The binder covered a largely hydrophobic patch of strands and loops on a carbohydrate kinase PfkB domain-containing protein from Alphaproteobacteria. Phenylalanine, methionine, valine and proline made up much of this surface, alongside serines and charged side chains.

Target sequence: MNFQMHSMSASYGQVVGTGLVALDRIHVDEQEPLFEELGGSCGNVLISLAMLGRSVIPLLRLGTDRVGERLERDLRLAGADTKLVWLDEEIRTPVIVEMLDLASSDHSFSFVCPHSFERFGGFEPITLRELEPARPAVSSCAVFYADRVSAAICDAMEAAADGGAIVHFEPSSISDPDLFERALSAAHIFKYSADRLDPDVAERLRPEAFSIVTAGRFGLEVRHDGAAYRCEAIDAGVVKDTCGAGDMVTLGLIDAIIQAGVRGSEGLSLPIVLSGVKSGQRLAAANCAYIGARGLFRERGPQHARTILAAF

Starting design, a 66-residue helical minibinder: MLSLKEFFRGKRLMNKFIRENPDGNLDDFIEHLKKIVDPEFYEKFKKFLEEHFDEDDYKELKDLNS

In silico complex, binder last:
């Protein structure tokens, strides 16, 4: 075995990411919490990449509270480099209650505690204070992930793009149209749910960038250079919880980009994107058999997830 | 005071209303709730909302639901 090839592969393909990281508190069928685990769309993607052995640097502001300390620890124990996770006394770290109905496989969310009626903290973006020490990592990473915007996040996306990263932008809403336009202009991959955003939002995306619109059981569509490519949904069989399915697709996509050794937007190709989203769809379908956004990882482990991503 | 079961009942109804009424607001949900549940539950959940949940919270819940 060539030790140098392993070293080059292991050191290449760093992911820096920022966005929603929260503690998921999971209730099933109106019972007491079954368990808690790190969640949020950004959290799910980054911790899963780390568990798969990828080089991951979360760029986050969390509270100095018990939840924030736990989330930083969970990321670090999963193998992420948490040097850019900032704990701030002025922040209450997000907690999201998931309420799963097993009979219907429907899930609902609450950011209010069902016992104390305490309102949990909301997402707090990085500011310039957190970005400045992050600039070396941002400018040198292979993939930059963001699912939220702020002035500092847009600055980071632009710096990542200038440094040759693939910028992955995956918003759930449009909170600030001007910041959204900056983020969209920096993105090489724009992924969104048809349930959350009108497809018109993708009209201003550069034609050489990739848009990926997901539609749940109807699959997804990749758009690039004026053409559309449909990827049919994979039948999951027995479904317990579809929470996190979109994050599993994103995981497959980013893992494929890193596996292919992509550096710079010129290296990103339709075959890589299609292969990545299809491997992600296999992972998403498998994940649906388990409770929680990352149930497959919890119940079967990261090596099993790797096997599913590698299947043809 | 709401029990755990009553909390989940009310939150499930609210999440459903949000999905079915994308243009609605918190007051619209409260009016809807009065029509579809028994008066005892209505008063308990309305009181919970008055004390712990406002229009900004409603908008944030809309962002969590697709």
């Amino acid at each position: 075995m060539n030790f140098q090839m392993h070293s080059m592969s292991a050191s290449y393909g760093q992911v820096v990411g920022t966005g929603l990281v929260a503690l998921d508190r999971i209730h099933v069928d109106e019972q007491e919490p079954l368990f808690e685990e790190l969640g949020g769309s950004c959290g799910n993607v980054l911790i899963s990449l780390a568990m798969l052995g990828r080089s991951v640097i979360p760029l986050l502001r969390l509270g100095t509270d018990r939840v924030g300390e736990r989330l930083e620890r969970d990321l670090r124990l999963a193998g992420a480099d948490t040097k850019l996770v900032w704990l701030d006394e002025e922040i209450r770290t997000p907690v999201i209650v998931e309420m799963l109905d097993l009979a219907s496989s429907d899930h609902s969310f609450s950011f209010v505690c069902p016992h104390s009626f305490e309102r949990f903290g909301g997402f707090e973006p990085i500011t310039l204070r957190e970005l400045e020490p992050a600039r070396p990592a941002v400018s040198s990473c292979a993939v930059f992930y963001a699912d939220r915007v702020s002035a500092a996040i847009c600055d980071a996306m632009e710096a990542a793009a200038d440094g040759g990263a693939i910028v992955h932008f995956e918003p759930s809403s449009i909170s600030d149209p001007d910041l959204f336009e900056r983020a969209l202009s920096a993105a090489h991959i724009f992924k969104y749910s048809a349930d959350r955003l009108d497809p018109d939002v993708a009209e201003r995306l550069r034609p050489e960038a990739f848009s990926i619109v997901t539609a749940g059981r109807f699959g997804l569509e990749v758009r690039h250079d004026g053409a559309a490519y449909r990827c049919e949904a994979i039948d999951a069989g027995v479904v317990k919880d579809t929470c996190g399915a979109g994050d599993m697709v994103t995981l497959g996509l980013i893992d494929a980009i890193i596996q292919a050794g992509v550096r710079g937007s010129e290296g990103l190709s339709l075959p890589i994107v299609l292969s990545g989203v299809k491997s992600g769809q296999r992972l998403a379908a498998a994940n649906c058999a388990y409770i929680g956004a990352r149930g497959l990882f919890r119940e079967r482990g990261p090596q099993h997830a790797r096997t599913i991503l590698a299947a043809f | 005071m709401l029990s755990l079961k009553e909390f989940f009942r009310g939150k499930r109804l609210m999440n459903k209303f949000i999905r079915e009424n994308p243009d609605g607001n918190l007051d619209d949900f409260i009016e809807h709730l009065k029509k579809i549940v028994d008066p005892e539950f209505y008063e308990k959940f309305k009181k919970f909302l008055e004390e712990h949940f406002d229009e900004d919270d409603y908008k944030e819940l809309k962002d969590l639901n697709s």

Every structure here, like every rise, fall or lack of change in affinity, was a computational estimate and not a measurement. Each variant made one swap in the parent, the best design up to that point.

Valine in place of Ile30, in the binder's second helix, left predicted affinity about the same. Neither residue made steady contact with the target, so shortening the side chain by a carbon took nothing from the interface. The parent kept Ile30.

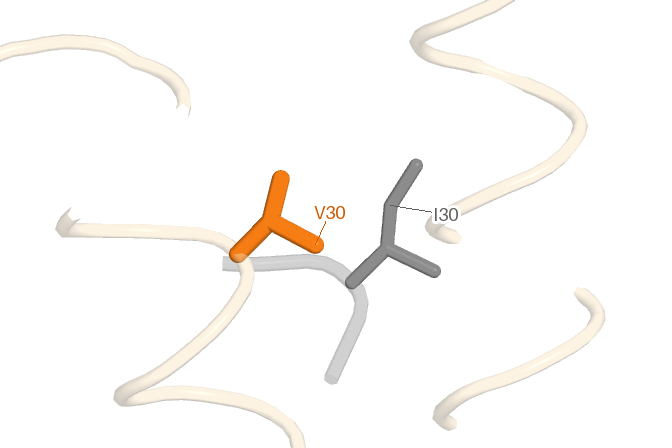
Valine (new side chain, orange) in place of Ile30 (old side chain, gray), with no target residue near enough to be drawn in blue. Dashes in these pictures mark polar contacts in a single prediction; only those that persist from model to model count as bonds in the text.

With valine in place of Asn65, in the binder's C-terminal loop, predicted affinity rose. The asparagine had no lasting partner on the target, whereas the valine's backbone hydrogen-bonded to target Arg196. Elsewhere, binder Phe53 settled against target Val112. Since neither contact used the valine side chain, the benefit may have come from a shift in how the chain lay. This variant became the parent.

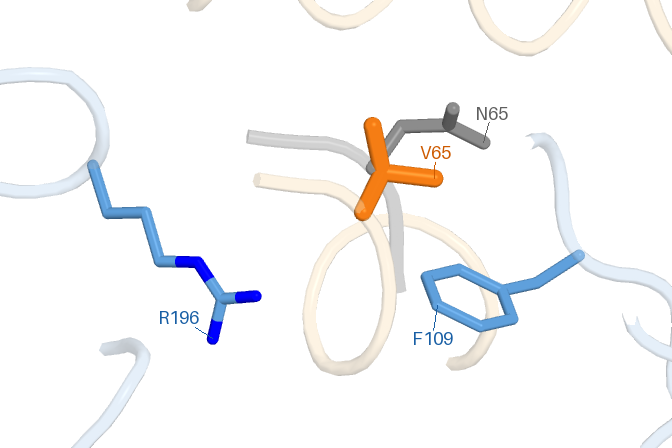
Valine in place of Asn65, with target Phe109 and Arg196.

Alanine in place of Phe53, in the loop before the binder's fourth helix, made predicted affinity fall. The ring had rested on target Phe111 and Val112, and a methyl group probably could not fill that hydrophobic space. The variant could not be placed reliably on the target, so its own contacts remained uncertain. Phe53 stayed.

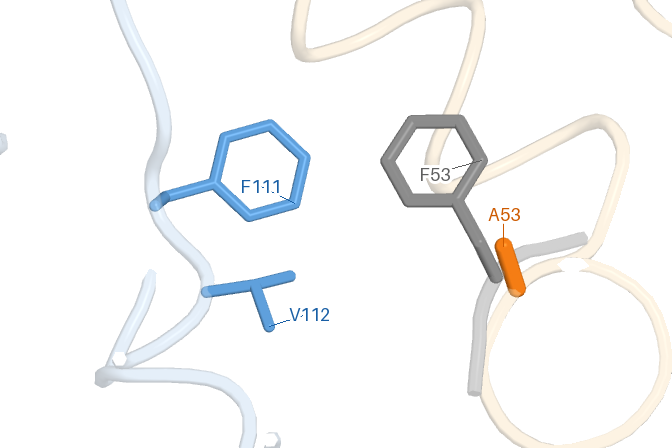
Alanine in place of Phe53, laid onto the parent's pose, with target Phe111 and Val112.

Glutamate in place of Asp57, in the fourth helix, made little difference to predicted affinity. The longer acid preserved the salt bridge to target Arg119. Target Phe111 lost contact with binder positions 53, 57 and 61 but picked up Leu64, a rearrangement with no apparent net benefit. The swap was set aside.

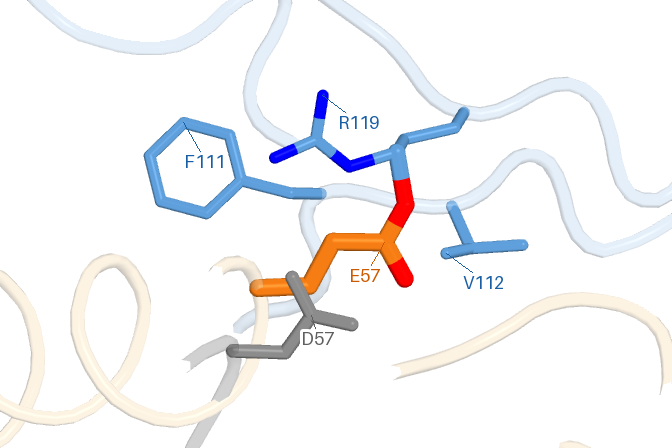
Glutamate in place of Asp57, with target Phe111, Val112 and Arg119.

Predicted affinity held level with asparagine in place of Met1, at the binder's N-terminus. Methionine had lain against target Phe117, and the polar replacement found no steady partner. That contact seemed dispensable, perhaps because other binder residues also covered the ring. The parent was unchanged.

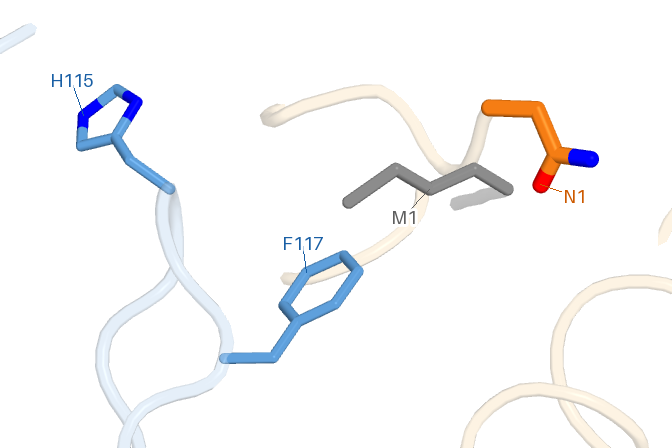
Asparagine in place of Met1, with target His115 and Phe117.

Serine in place of Met1 also left predicted affinity about where it was. The small side chain only grazed target Phe117, while binder Ser66 gained contact with target Arg196. Together, the swaps at position 1 suggested that little depended on this side chain, and methionine remained.

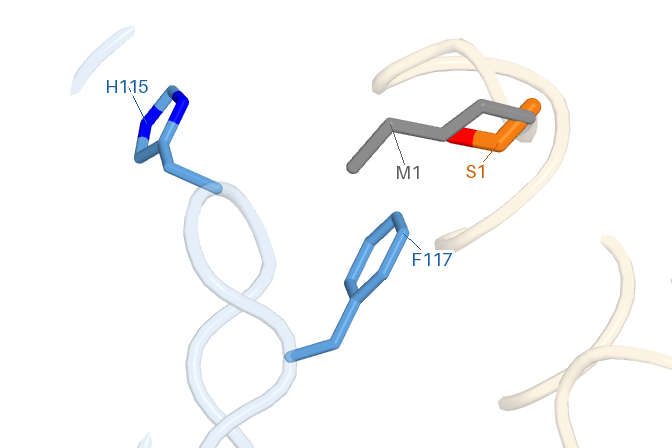
Serine in place of Met1, with target His115 and Phe117.

With histidine in place of Asn15, in the first helix, predicted affinity fell. Both residues touched target Ser108 and hydrogen-bonded to the backbone of target Phe109, so the local contacts did not explain the fall. The bulkier ring may have nudged the binder, since its Met1, Phe7 and Phe53 lost contact with target Phe117, Cys113 and Phe111, respectively. Asn15 was retained.

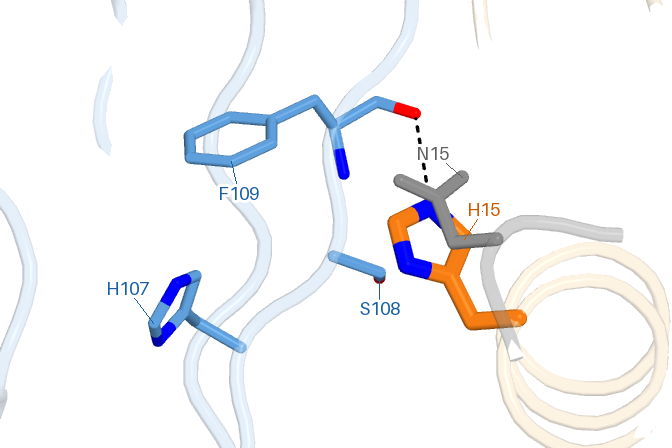
Histidine in place of Asn15, with target His107, Ser108 and Phe109.

Phenylalanine in place of Lys11, a turn earlier in that helix, brought a rise in predicted affinity. Lysine had lain along target Met99 and Ser110; the ring kept those neighbours and reached target Val112 too. An aromatic group probably suited this mostly nonpolar spot better than a charged amine, which is costly to remove from water. Binder Ser66 also met target Arg196, while binder Phe8 left target Pro114. Phe11 was carried forward.

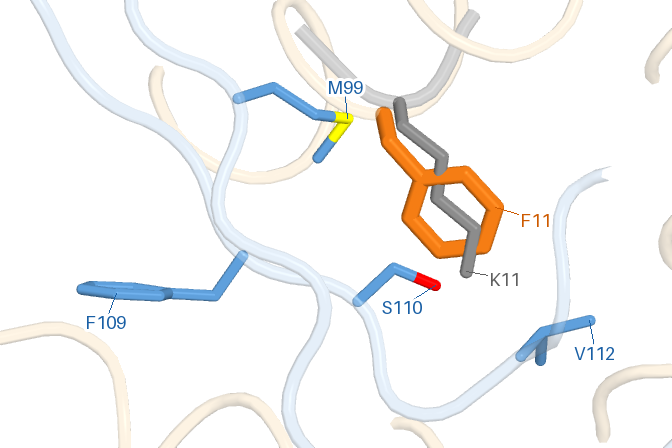
Phenylalanine in place of Lys11, with target Met99, Phe109, Ser110 and Val112.

Aspartate in place of Glu50, in the third helix, was neutral for predicted affinity. The charge was conserved, and neither acid engaged the target consistently. The parent kept Glu50.

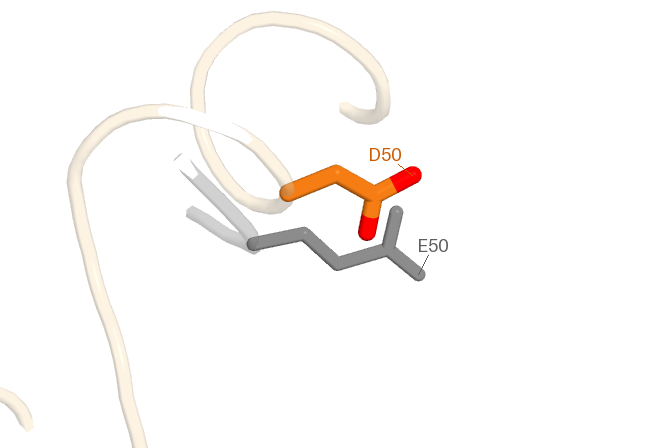
Aspartate in place of Glu50, with no target residue near enough to be drawn.

Predicted affinity fell with asparagine in place of Phe8, in the first helix. The ring had touched target His27, Glu30 and Met99, and asparagine reached only Glu30 and Met99. A polar amide was probably a poorer partner for the methionine, and a new hydrogen bond from the backbone of binder Leu64 to target Arg196 did not make up the difference. The swap was dropped.

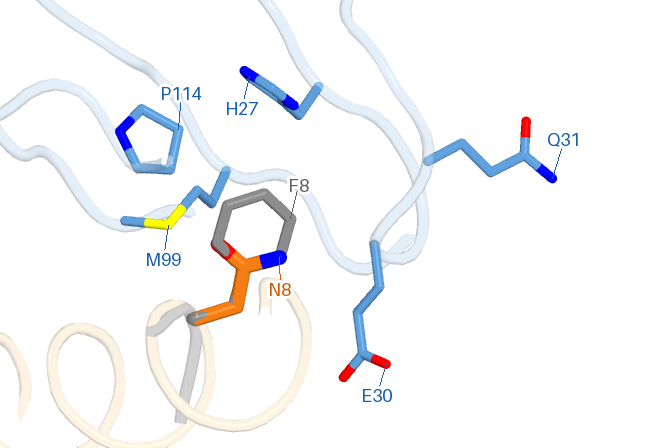
Asparagine in place of Phe8, with target residues including His27, Glu30 and Met99.

Tyrosine in place of Phe11 produced no clear change in predicted affinity. The hydroxyl-bearing ring stayed on target Met99 and Ser110, although both it and binder Phe53 lost target Val112. Binder Phe8 regained target Pro114. Aromatic character at position 11 therefore seemed to matter more than reaching Val112 itself. Phenylalanine stayed in the parent.

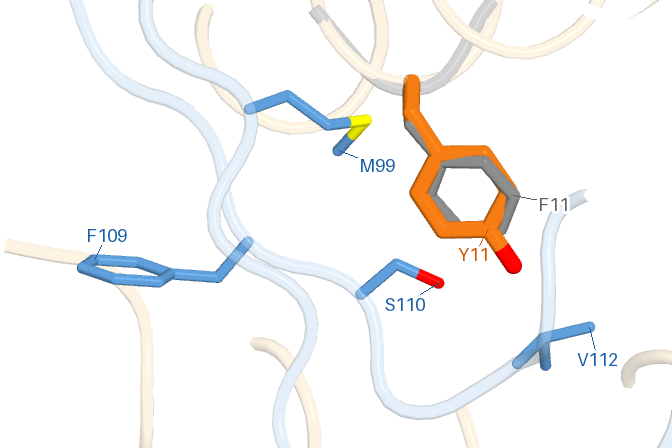
Tyrosine in place of Phe11, with target Met99, Phe109, Ser110 and Val112.

With valine in place of Glu60, in the fourth helix, predicted affinity held steady. Valine still touched target Phe111 but gave up a salt bridge to target Arg119 and a hydrogen bond to the backbone of target Phe123. These polar links may have been worth little in competition with water, especially with binder Asp57 still beside the arginine. Glu60 was kept.

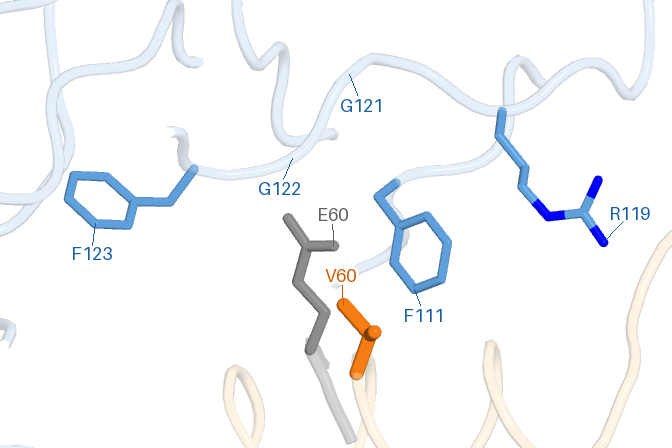
Valine in place of Glu60, with target residues including Phe111, Arg119 and Phe123.

Serine in place of Asp57 scarcely moved predicted affinity. A hydrogen bond to target Arg119 replaced the salt bridge, and the serine also touched target Phe111. A charge here appeared unnecessary, at least while binder Glu60 was present. The parent retained Asp57.

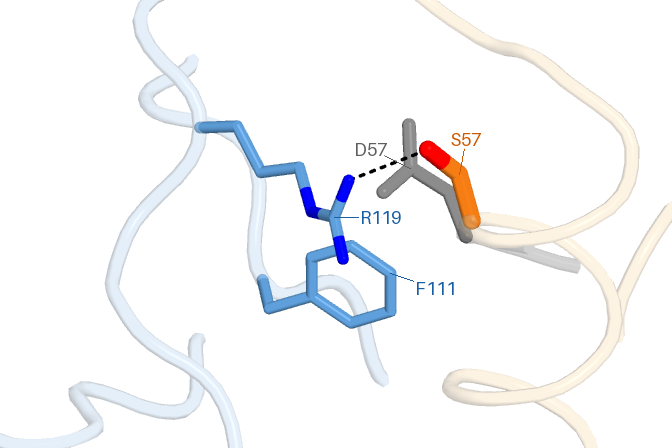
Serine in place of Asp57, with target Phe111 and Arg119.

With isoleucine in place of Phe8, predicted affinity rose. Like asparagine, isoleucine touched target Glu30 and Met99 and lost His27, so losing the histidine could not by itself explain either outcome. A compact hydrophobic side chain may have suited Met99 while letting the first helix seat better. In keeping with that, binder Leu4, Lys5 and Phe7 gained contact with target Glu32, Glu30 and Met99, respectively, although Phe7 left target Phe117 and binder Asn15 no longer pressed against target Phe109. The swap was adopted.

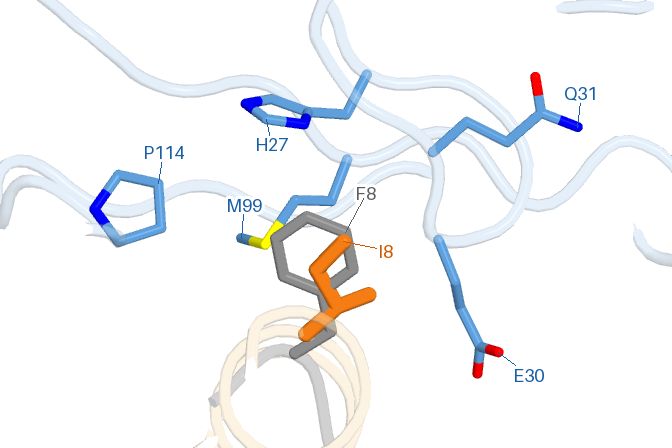
Isoleucine in place of Phe8, with target residues including His27, Glu30 and Met99.

That variant was the best overall. It combined Ile8, Phe11 and Val65, its interface was modelled with confidence, and its predicted affinity stood far above that of the starting design.

Final sequence: MLSLKEFIRGFRLMNKFIRENPDGNLDDFIEHLKKIVDPEFYEKFKKFLEEHFDEDDYKELKDLVS

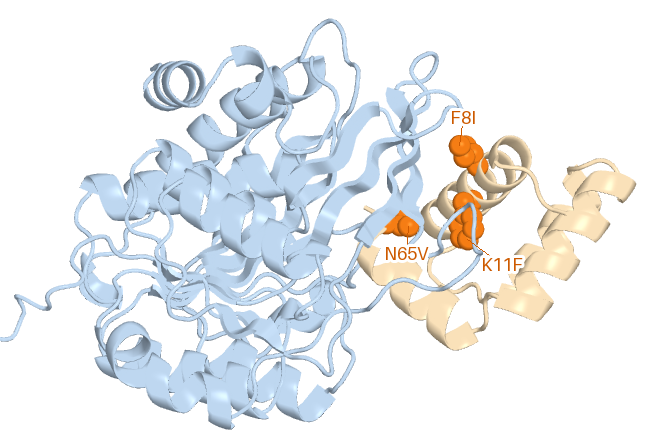
The whole final complex, with the target in pale blue, the binder in pale orange and the swapped side chains Ile8, Phe11 and Val65 as orange spheres.

Against this target, the predictions favored a hydrophobic face on the binder's first helix, laid over target Met99, Ser110 and Val112. Alongside Phe7, that meant isoleucine at position 8 and an aromatic ring, phenylalanine or tyrosine, at position 11. They also favored asparagine at position 15, bonded to the backbone of target Phe109, a large hydrophobic ring at position 53 against target Phe111 and Val112, and valine over asparagine at position 65, probably for an indirect reason. Binder Phe48, Leu61 and Leu64 covered more of the nonpolar surface but, like Phe7, were never varied.

Either acid facing target Arg119, at binder position 57 or 60, could be replaced singly, and positions 1, 30 and 50 tolerated the swaps tried. The choices to avoid, by these predictions, were a polar amide at position 8, histidine at position 15 and a side chain as small as alanine at position 53.